Nanobody mutations against the UPF0235 protein EYP17_06265

The target is the bacterial UPF0235 protein EYP17_06265, possibly one domain of it. Its site combines helical surface with nearby loops and a short stretch of strand.

Target sequence: MCIRVRVVPRAKEDKIEGFSPDRILRVRVAAPLEKNRANERLVRVLANALEVARSQVRIVVGRTAREKVVEVKGADPGALERLG

Starting nanobody (VHH) sequence: QVQLVETGGGLVQPGGSLRLSCTASGFTFSGEAMNWVRQAPGKGLEWLSGINAITGRTYYADSVKGRFTISRDNAKNTLYLQMNSLQPDDTAVYFCAKQKPGVPFLPGNIGALDYWGQGTQVTVSS

Predicted starting complex, target first:
Amino acid sequence: MCIRVRVVPRAKEDKIEGFSPDRILRVRVAAPLEKNRANERLVRVLANALEVARSQVRIVVGRTAREKVVEVKGADPGALERLG
Amino acid sequence: QVQLVETGGGLVQPGGSLRLSCTASGFTFSGEAMNWVRQAPGKGLEWLSGINAITGRTYYADSVKGRFTISRDNAKNTLYLQMNSLQPDDTAVYFCAKQKPGVPFLPGNIGALDYWGQGTQVTVSS
């Protein structure tokens, strides 16, 4: 499955803030915006929240942007609803 | 240095309650799933409960469901286990343990726990 995500970097803590009305998942990460750090943190946060391995989560669009598309393989059907 | 320190154990009568605490340091507590595990005298380890770091979803072994409640306070770096309706077969050393980063949480999977506290003794006896 694919998730549209908006990243808020340099947060005090990692947090999933839920979906906007247009179905973009807002995710706060405790890492700077620099490409690899925020991306690595985002993947870890999503993998933890969806209870999947890090290898099951991949940023497929927008690696250098705040708005990204993230592919997740093998998450259970209810996992996205639990992010809200 | 990852450090986990359990407190709140002791002697309690059957039917009684205890609240265990586990104070964490040396890692970002709010980012890691946490678990409670116990070991009764002469027995192996029994996973009891876990809590997801991001969603806060909780899981329980059937043996304790309805009697025990896991919770966490990220501001205090502390994990809790509220234990109600205690019986003699709940007598054990109780450990808190941290989930290994990057390994998916599976309820009951003790092999996915990388750091453990020293444990606190709970004794249920009249």
């Amino acid at each position: 499955m694919c998730i549209r995500v908006r990243v808020v970097p340099r947060a005090k803590e990692d947090k999933i803030e839920g979906f906007s009305p247009d179905r973009i998942l807002r995710v706060r990460v405790a890492a700077p915006l620099e490409k690899n750090r925020a991306n690595e943190r985002l993947v870890r946060v999503l993998a933890n929240a969806l209870e999947v391995a890090r290898s099951q989560v991949r940023i497929v669009v927008g690696r250098t942007a705040r708005e990204k598309v993230v592919e997740v393989k093998g998450a259970d059907p209810g996992a996205l609803e639990r992010l809200g | 240095q990852v450090q986990l320190v359990e407190t709140g154990g002791g002697l309690v009568q059957p039917g009684g309650s205890l609240r265990l605490s586990c104070t964490a340091s040396g890692f970002t507590f709010s980012g890691e799933a946490m678990n409670w595990v116990r070991q009764a005298p002469g027995k192996g380890l029994e996973w009891l409960s876990g809590i997801n770091a991001i969603t806060g979803r909780t899981y329980y072994a059937d043996s304790v469901k309805g009697r025990f409640t896991i919770s966490r306070d990220n501001a205090k770096n502390t994990l809790y286990l509220q234990m109600n309706s205690l019986q003699p077969d709940d007598t054990a050393v109780y450990f808190c343990a941290k989930q290994k980063p990057g390994v998916p949480f599976l309820p009951g999977n003790i092999g996915a726990l990388d750091y453990w506290g020293q444990g606190t003794q709970v004794t249920v006896s009249s």

Numbering is sequential along each chain, without an antibody scheme. All structures are modelled, and each effect comes from a computed assessment of the interface rather than a measurement.

The binder's CDR1 loop initially meets target N48, CDR2 spans target I16, V45, N48, A49, E51 and R82, and CDR3 covers target E51 to A53. Each candidate is made from the working design, the best so far, and compared with it.

1. Q: Is the I54S variant likely to gain or lose affinity for the target? A: It is likely to lose affinity. Binder I54 in CDR2 rests on a nonpolar patch of target I16, V45 and A49. Small, polar serine probably covers this poorly, though the variant cannot be placed reliably.

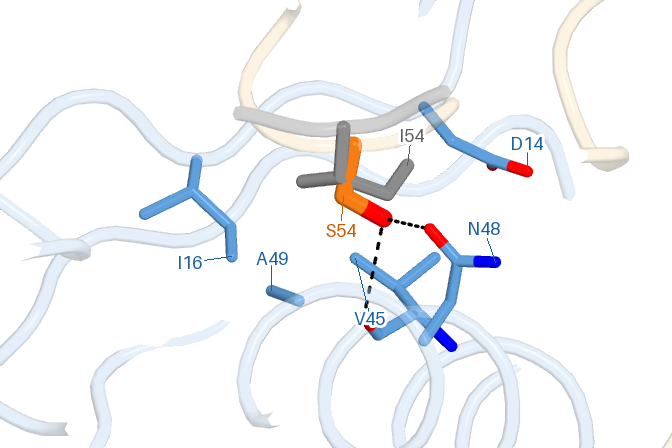
I54S is shown with the old side chain gray, the new one orange, and target D14, I16, V45, N48 and A49 blue. Dashes in these pictures mark polar contacts in a single prediction; a bond that most other predictions lack is treated as absent in the text.

2. Q: Suppose T55Q is present. Is a poorer binder predicted? A: Yes, a poorer one. Binder T55 in CDR2 lies against target A49. Glutamine may be too long here, but its placement is uncertain.

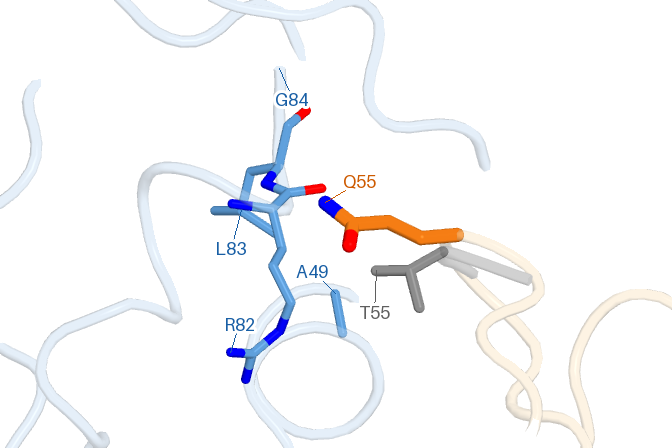
T55Q is overlaid on the earlier pose, near target A49, R82 and L83.

3. Q: Is Y59N expected to improve binding, or to be a liability? A: It is a predicted liability. Binder Y59 in CDR2 both leans on target E51 and hydrogen-bonds to it. The shorter asparagine plausibly cannot do both, although no dependable pose confirms this.

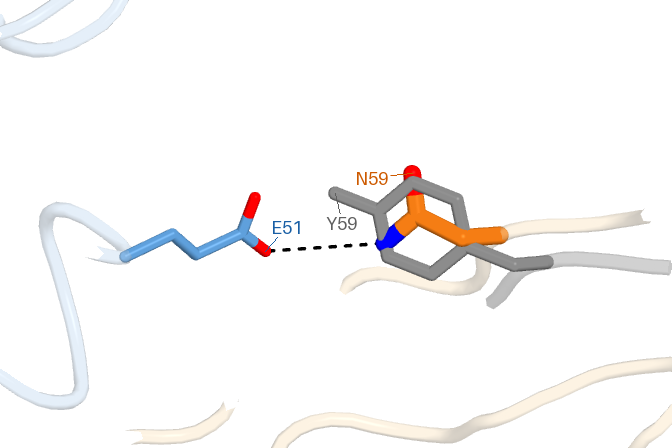
Y59N appears beside target E51.

4. Q: What happens to predicted binding when the binder carries N52G? A: It probably deteriorates. Binder N52 in CDR2 hydrogen-bonds to target E51 and the backbone of target N48. Glycine has no side chain to make either bond, a likely cause, though the variant's position is unresolved.

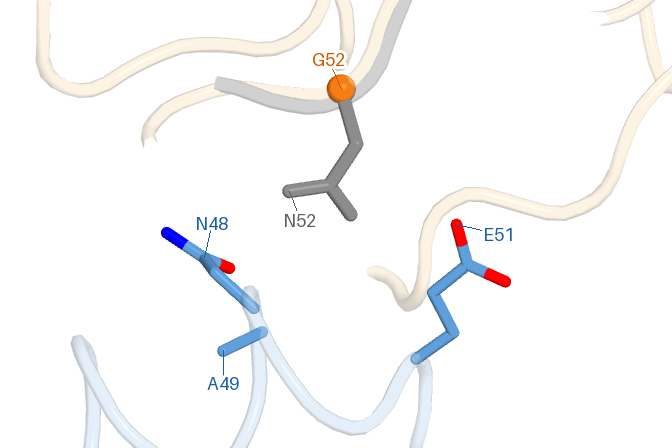
N52G is overlaid on the earlier pose, near target N48, A49 and E51.

5. Q: Is affinity likely to rise or fall with T55L? A: It is likely to fall. Threonine contacts target A49, whereas the leucine variant has no trustworthy placement. Since polar glutamine and nonpolar leucine both fare worse, size may matter more than polarity here.

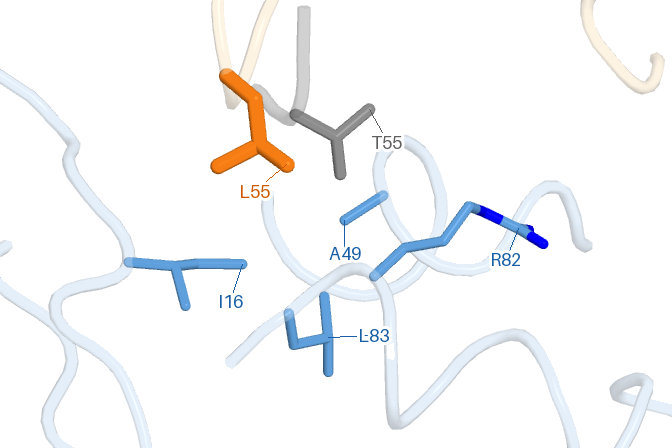
T55L appears with target I16, A49, R82 and L83.

6. Q: Suppose the binder carries F105Y. Is it expected to bind more poorly? A: No, it is predicted to bind better. Either ring at this CDR3 position lies against target E51. The added hydroxyl may suit that charged neighbour, but the contacts show no new bond to explain the gain. F105Y joins the working design.

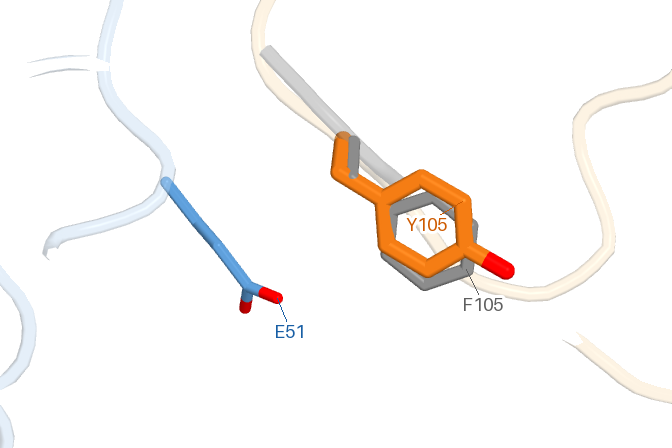
F105Y appears beside target E51.

7. Q: Does N52L/P104L improve modelled binding, or is it a liability? A: It is a large predicted liability. Leucine cannot reproduce the hydrogen bonds from binder N52 to target N48 and E51, and replacing P104 in CDR3 removes a rigid ring from target V52 and A53. No reliable pose emerges, and the two effects cannot be separated.

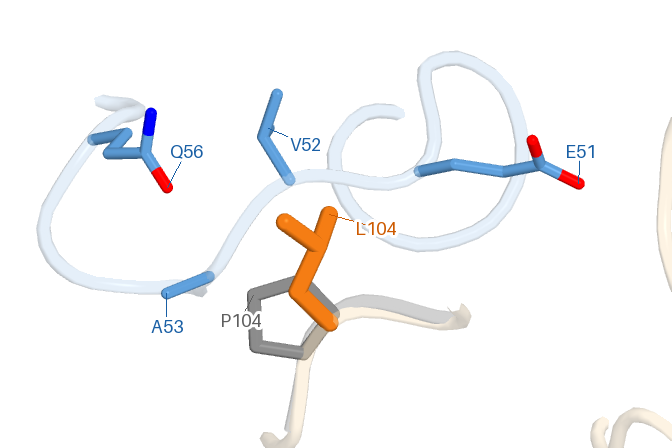
P104L is overlaid on the earlier pose, near target E51, V52, A53 and Q56.

8. Q: Is the G31I/I54F variant likely to gain or lose affinity? A: It is likely to gain a great deal. In CDR1, I31 keeps glycine's backbone hydrogen bond to target N48 and adds contact with target D14. Binder F54 retains target I16, V45 and A49 while extending to D14 and N48. Meanwhile, binder T55 shifts from target A49 to R82, and binder R57 gains a salt bridge to target D76. Broader packing plausibly explains the gain, though neither mutation can be credited alone. Both are carried forward.

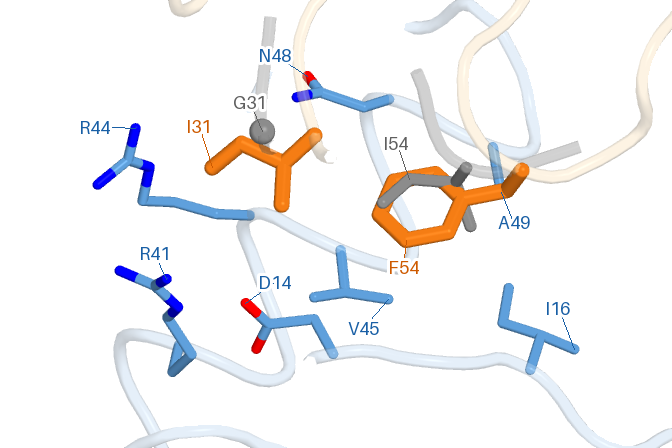
G31I/I54F appears with target D14, I16, V45, N48 and A49.

9. Q: Suppose I31L is introduced. Is a poorer binder predicted? A: No, it is expected to bind about as well. Leucine, of similar size and character, keeps the contact with target D14 and the backbone bond to target N48. The salt bridge from binder R57 to target D76 disappears at little apparent cost. The working design keeps I31.

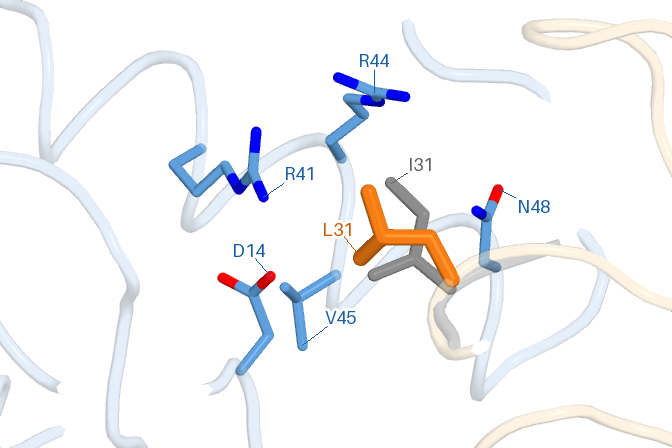
I31L appears with target D14, R41, R44, V45 and N48.

10. Q: Is L106R predicted to help binding or hinder it? A: It is predicted to help. Binder L106 in CDR3 has no consistent target contact, whereas arginine hydrogen-bonds to the backbone of target E51. Its length and hydrogen-bond donors probably supply a link that leucine cannot. L106R enters the working design.

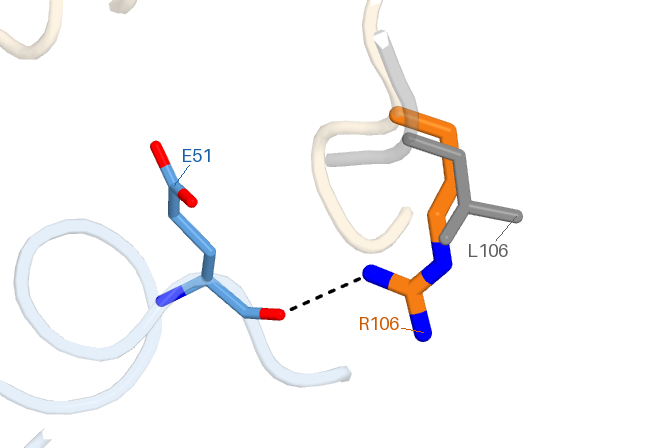
L106R appears beside target E51.

11. Q: What happens to modelled binding with F54A? A: It probably deteriorates sharply. Phenylalanine spans target D14, I16, V45, N48 and A49, while alanine reaches only A49. Binder R57 also loses the salt bridge it makes with target E51 in the working design. Binder T28 and E32 gain hydrogen bonds to target R41 and N48, respectively, and binder I31 meets target R44, but these apparently cannot compensate for the uncovered patch.

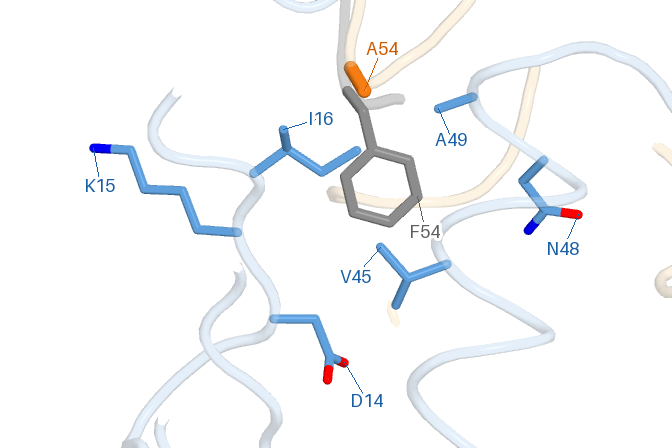
F54A appears with target D14, I16, V45, N48 and A49.

12. Q: Is the N52K variant likely to gain or lose affinity? A: It is likely to lose a great deal. Asparagine links target N48 and E51, while the lysine variant cannot be positioned with confidence. Lysine could in principle pair with E51, but the glycine and lysine results together suggest that the compact amide's geometry matters more than charge.

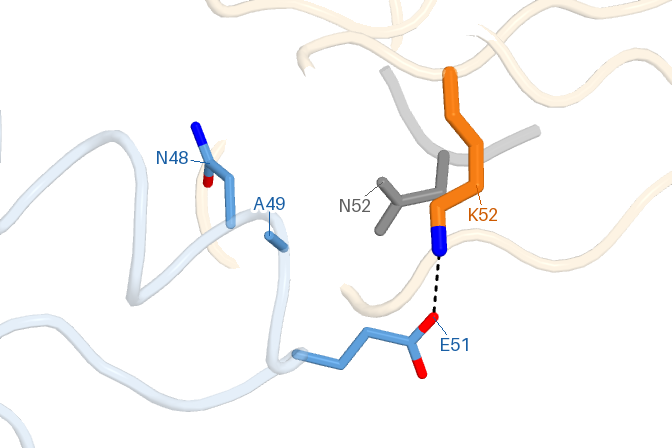
N52K appears with target N48, A49 and E51.

13. Q: Suppose A33V is present. Is weaker binding expected? A: Yes, binding is predicted to weaken. Binder A33 in CDR1 makes no lasting target contact, and valine only grazes target N48. The salt bridge from binder R57 to target E51 is lost, so the branched side chain may disturb its surroundings while adding little.

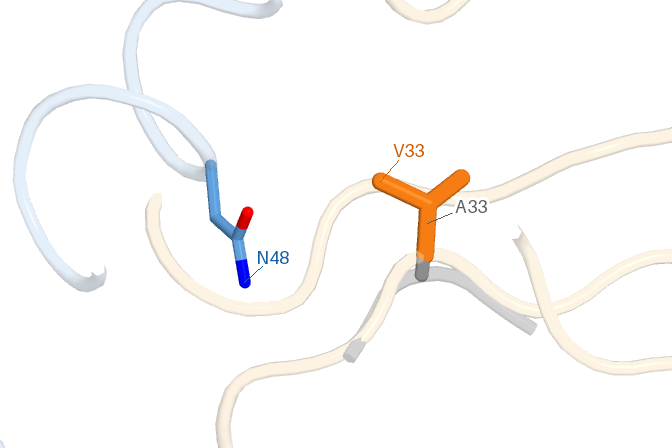
A33V appears beside target N48.

14. Q: Does F54Y improve predicted binding, or is it a liability? A: It is a severe liability in the prediction. Tyrosine meets the same target residues as phenylalanine, so the contacts do not explain the loss. One possibility is that its hydroxyl is costly to bury near nonpolar target I16, V45 and A49.

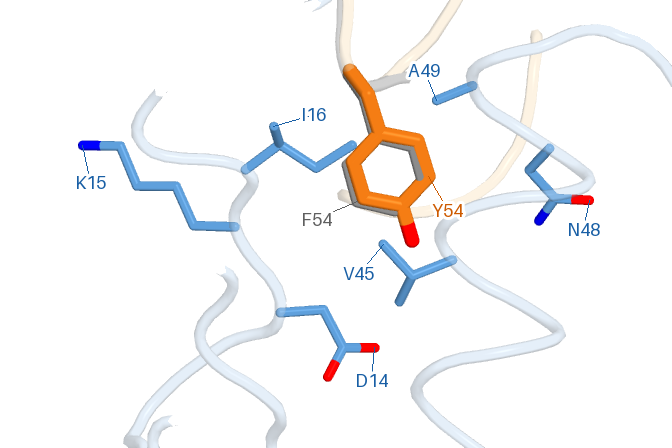
F54Y appears with target D14, I16, V45, N48 and A49.

15. Q: What happens to predicted binding when the binder carries F54N/T55W? A: It probably becomes much weaker. A small amide replaces the ring on the nonpolar patch, and bulky tryptophan replaces the threonine against target R82. Earlier candidates suggest that either could hurt, but the pose is uncertain and their shares are unknown.

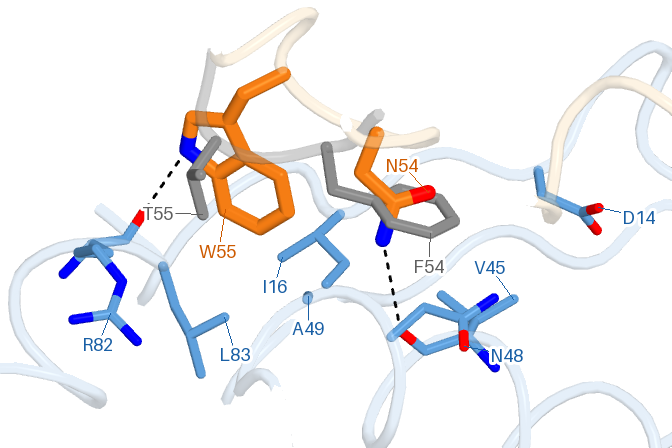
F54N/T55W appears with target I16, V45, A49, R82 and L83.

16. Q: Is affinity likely to rise or fall with S30Y? A: It is likely to fall steeply. Binder S30 in CDR1 only brushes target D14. Tyrosine lies against target E13 and D14 and hydrogen-bonds to the D14 backbone, and binder T55 regains target A49. However, binder I31 loses target D14, and binder R57 loses its salt bridge to target E51. The new ring may displace more useful interactions than it creates.

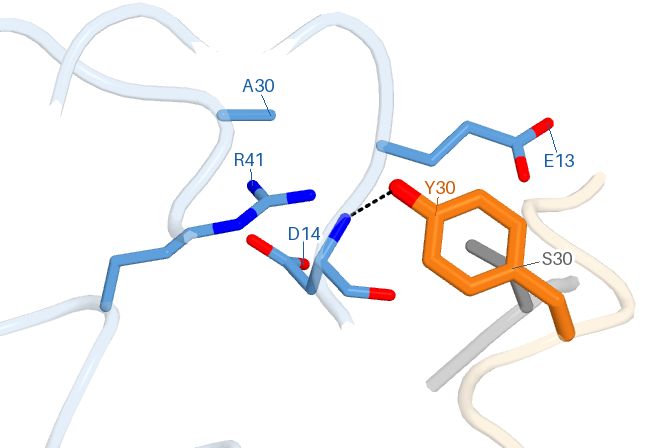
S30Y appears with target E13, D14, A30 and R41.

17. Q: Suppose the binder carries P104Y. Is it predicted to be a poorer binder? A: Yes, a far poorer one. Proline sits against target V52 and A53, whereas tyrosine merely skims target E51, V52, A53 and Q56. Proline's compact ring probably fits more closely and may also hold CDR3 in shape.

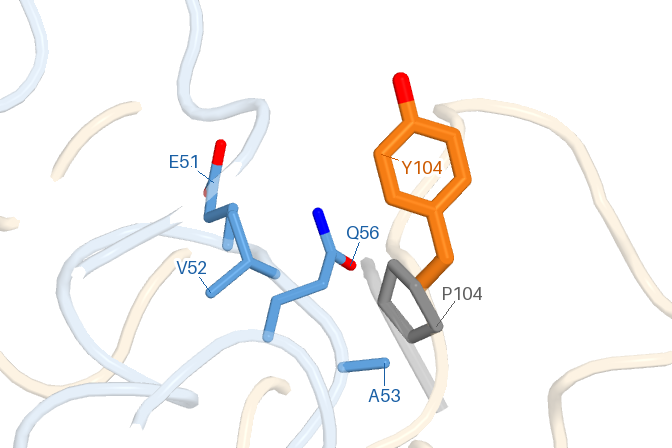
P104Y appears with target E51, V52, A53 and Q56.

The highest-ranked design in the series carries G31I/I54F/F105Y/L106R. It is predicted to bind far better than the start, and its interface is modelled with confidence.

Final sequence: QVQLVETGGGLVQPGGSLRLSCTASGFTFSIEAMNWVRQAPGKGLEWLSGINAFTGRTYYADSVKGRFTISRDNAKNTLYLQMNSLQPDDTAVYFCAKQKPGVPYRPGNIGALDYWGQGTQVTVSS

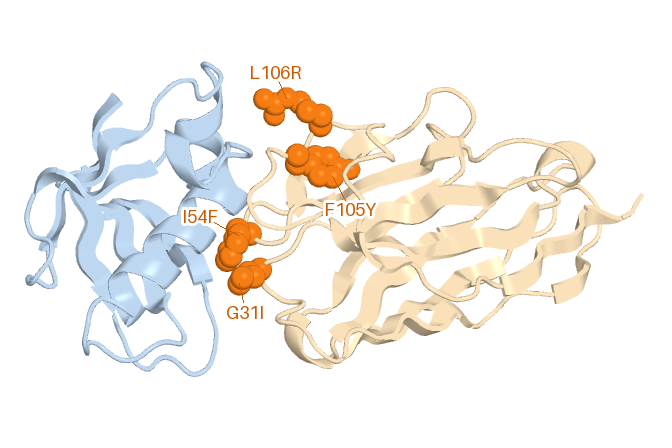
The whole final complex shows the target pale blue, the binder pale orange, and side chains that differ from the start as orange spheres.

Against this target, the predictions favor a large nonpolar side chain at binder position 54, covering target I16, V45 and A49. Phenylalanine ranks best there, in combination with isoleucine or leucine at binder position 31 against target D14. They also favor surrounding target E51 with hydrogen bonds from binder N52, Y59 and R106, a salt bridge from R57 and the ring of Y105. Binder N52 and the backbone of I31 hold target N48, while compact binder T55 and P104 meet target R82 and the V52–A53 loop, respectively.

The predictions disfavor small or polar replacements at binder position 54, even tyrosine, as well as replacing N52, shortening Y59, or adding bulk at binder positions 30, 33, 55 and 104.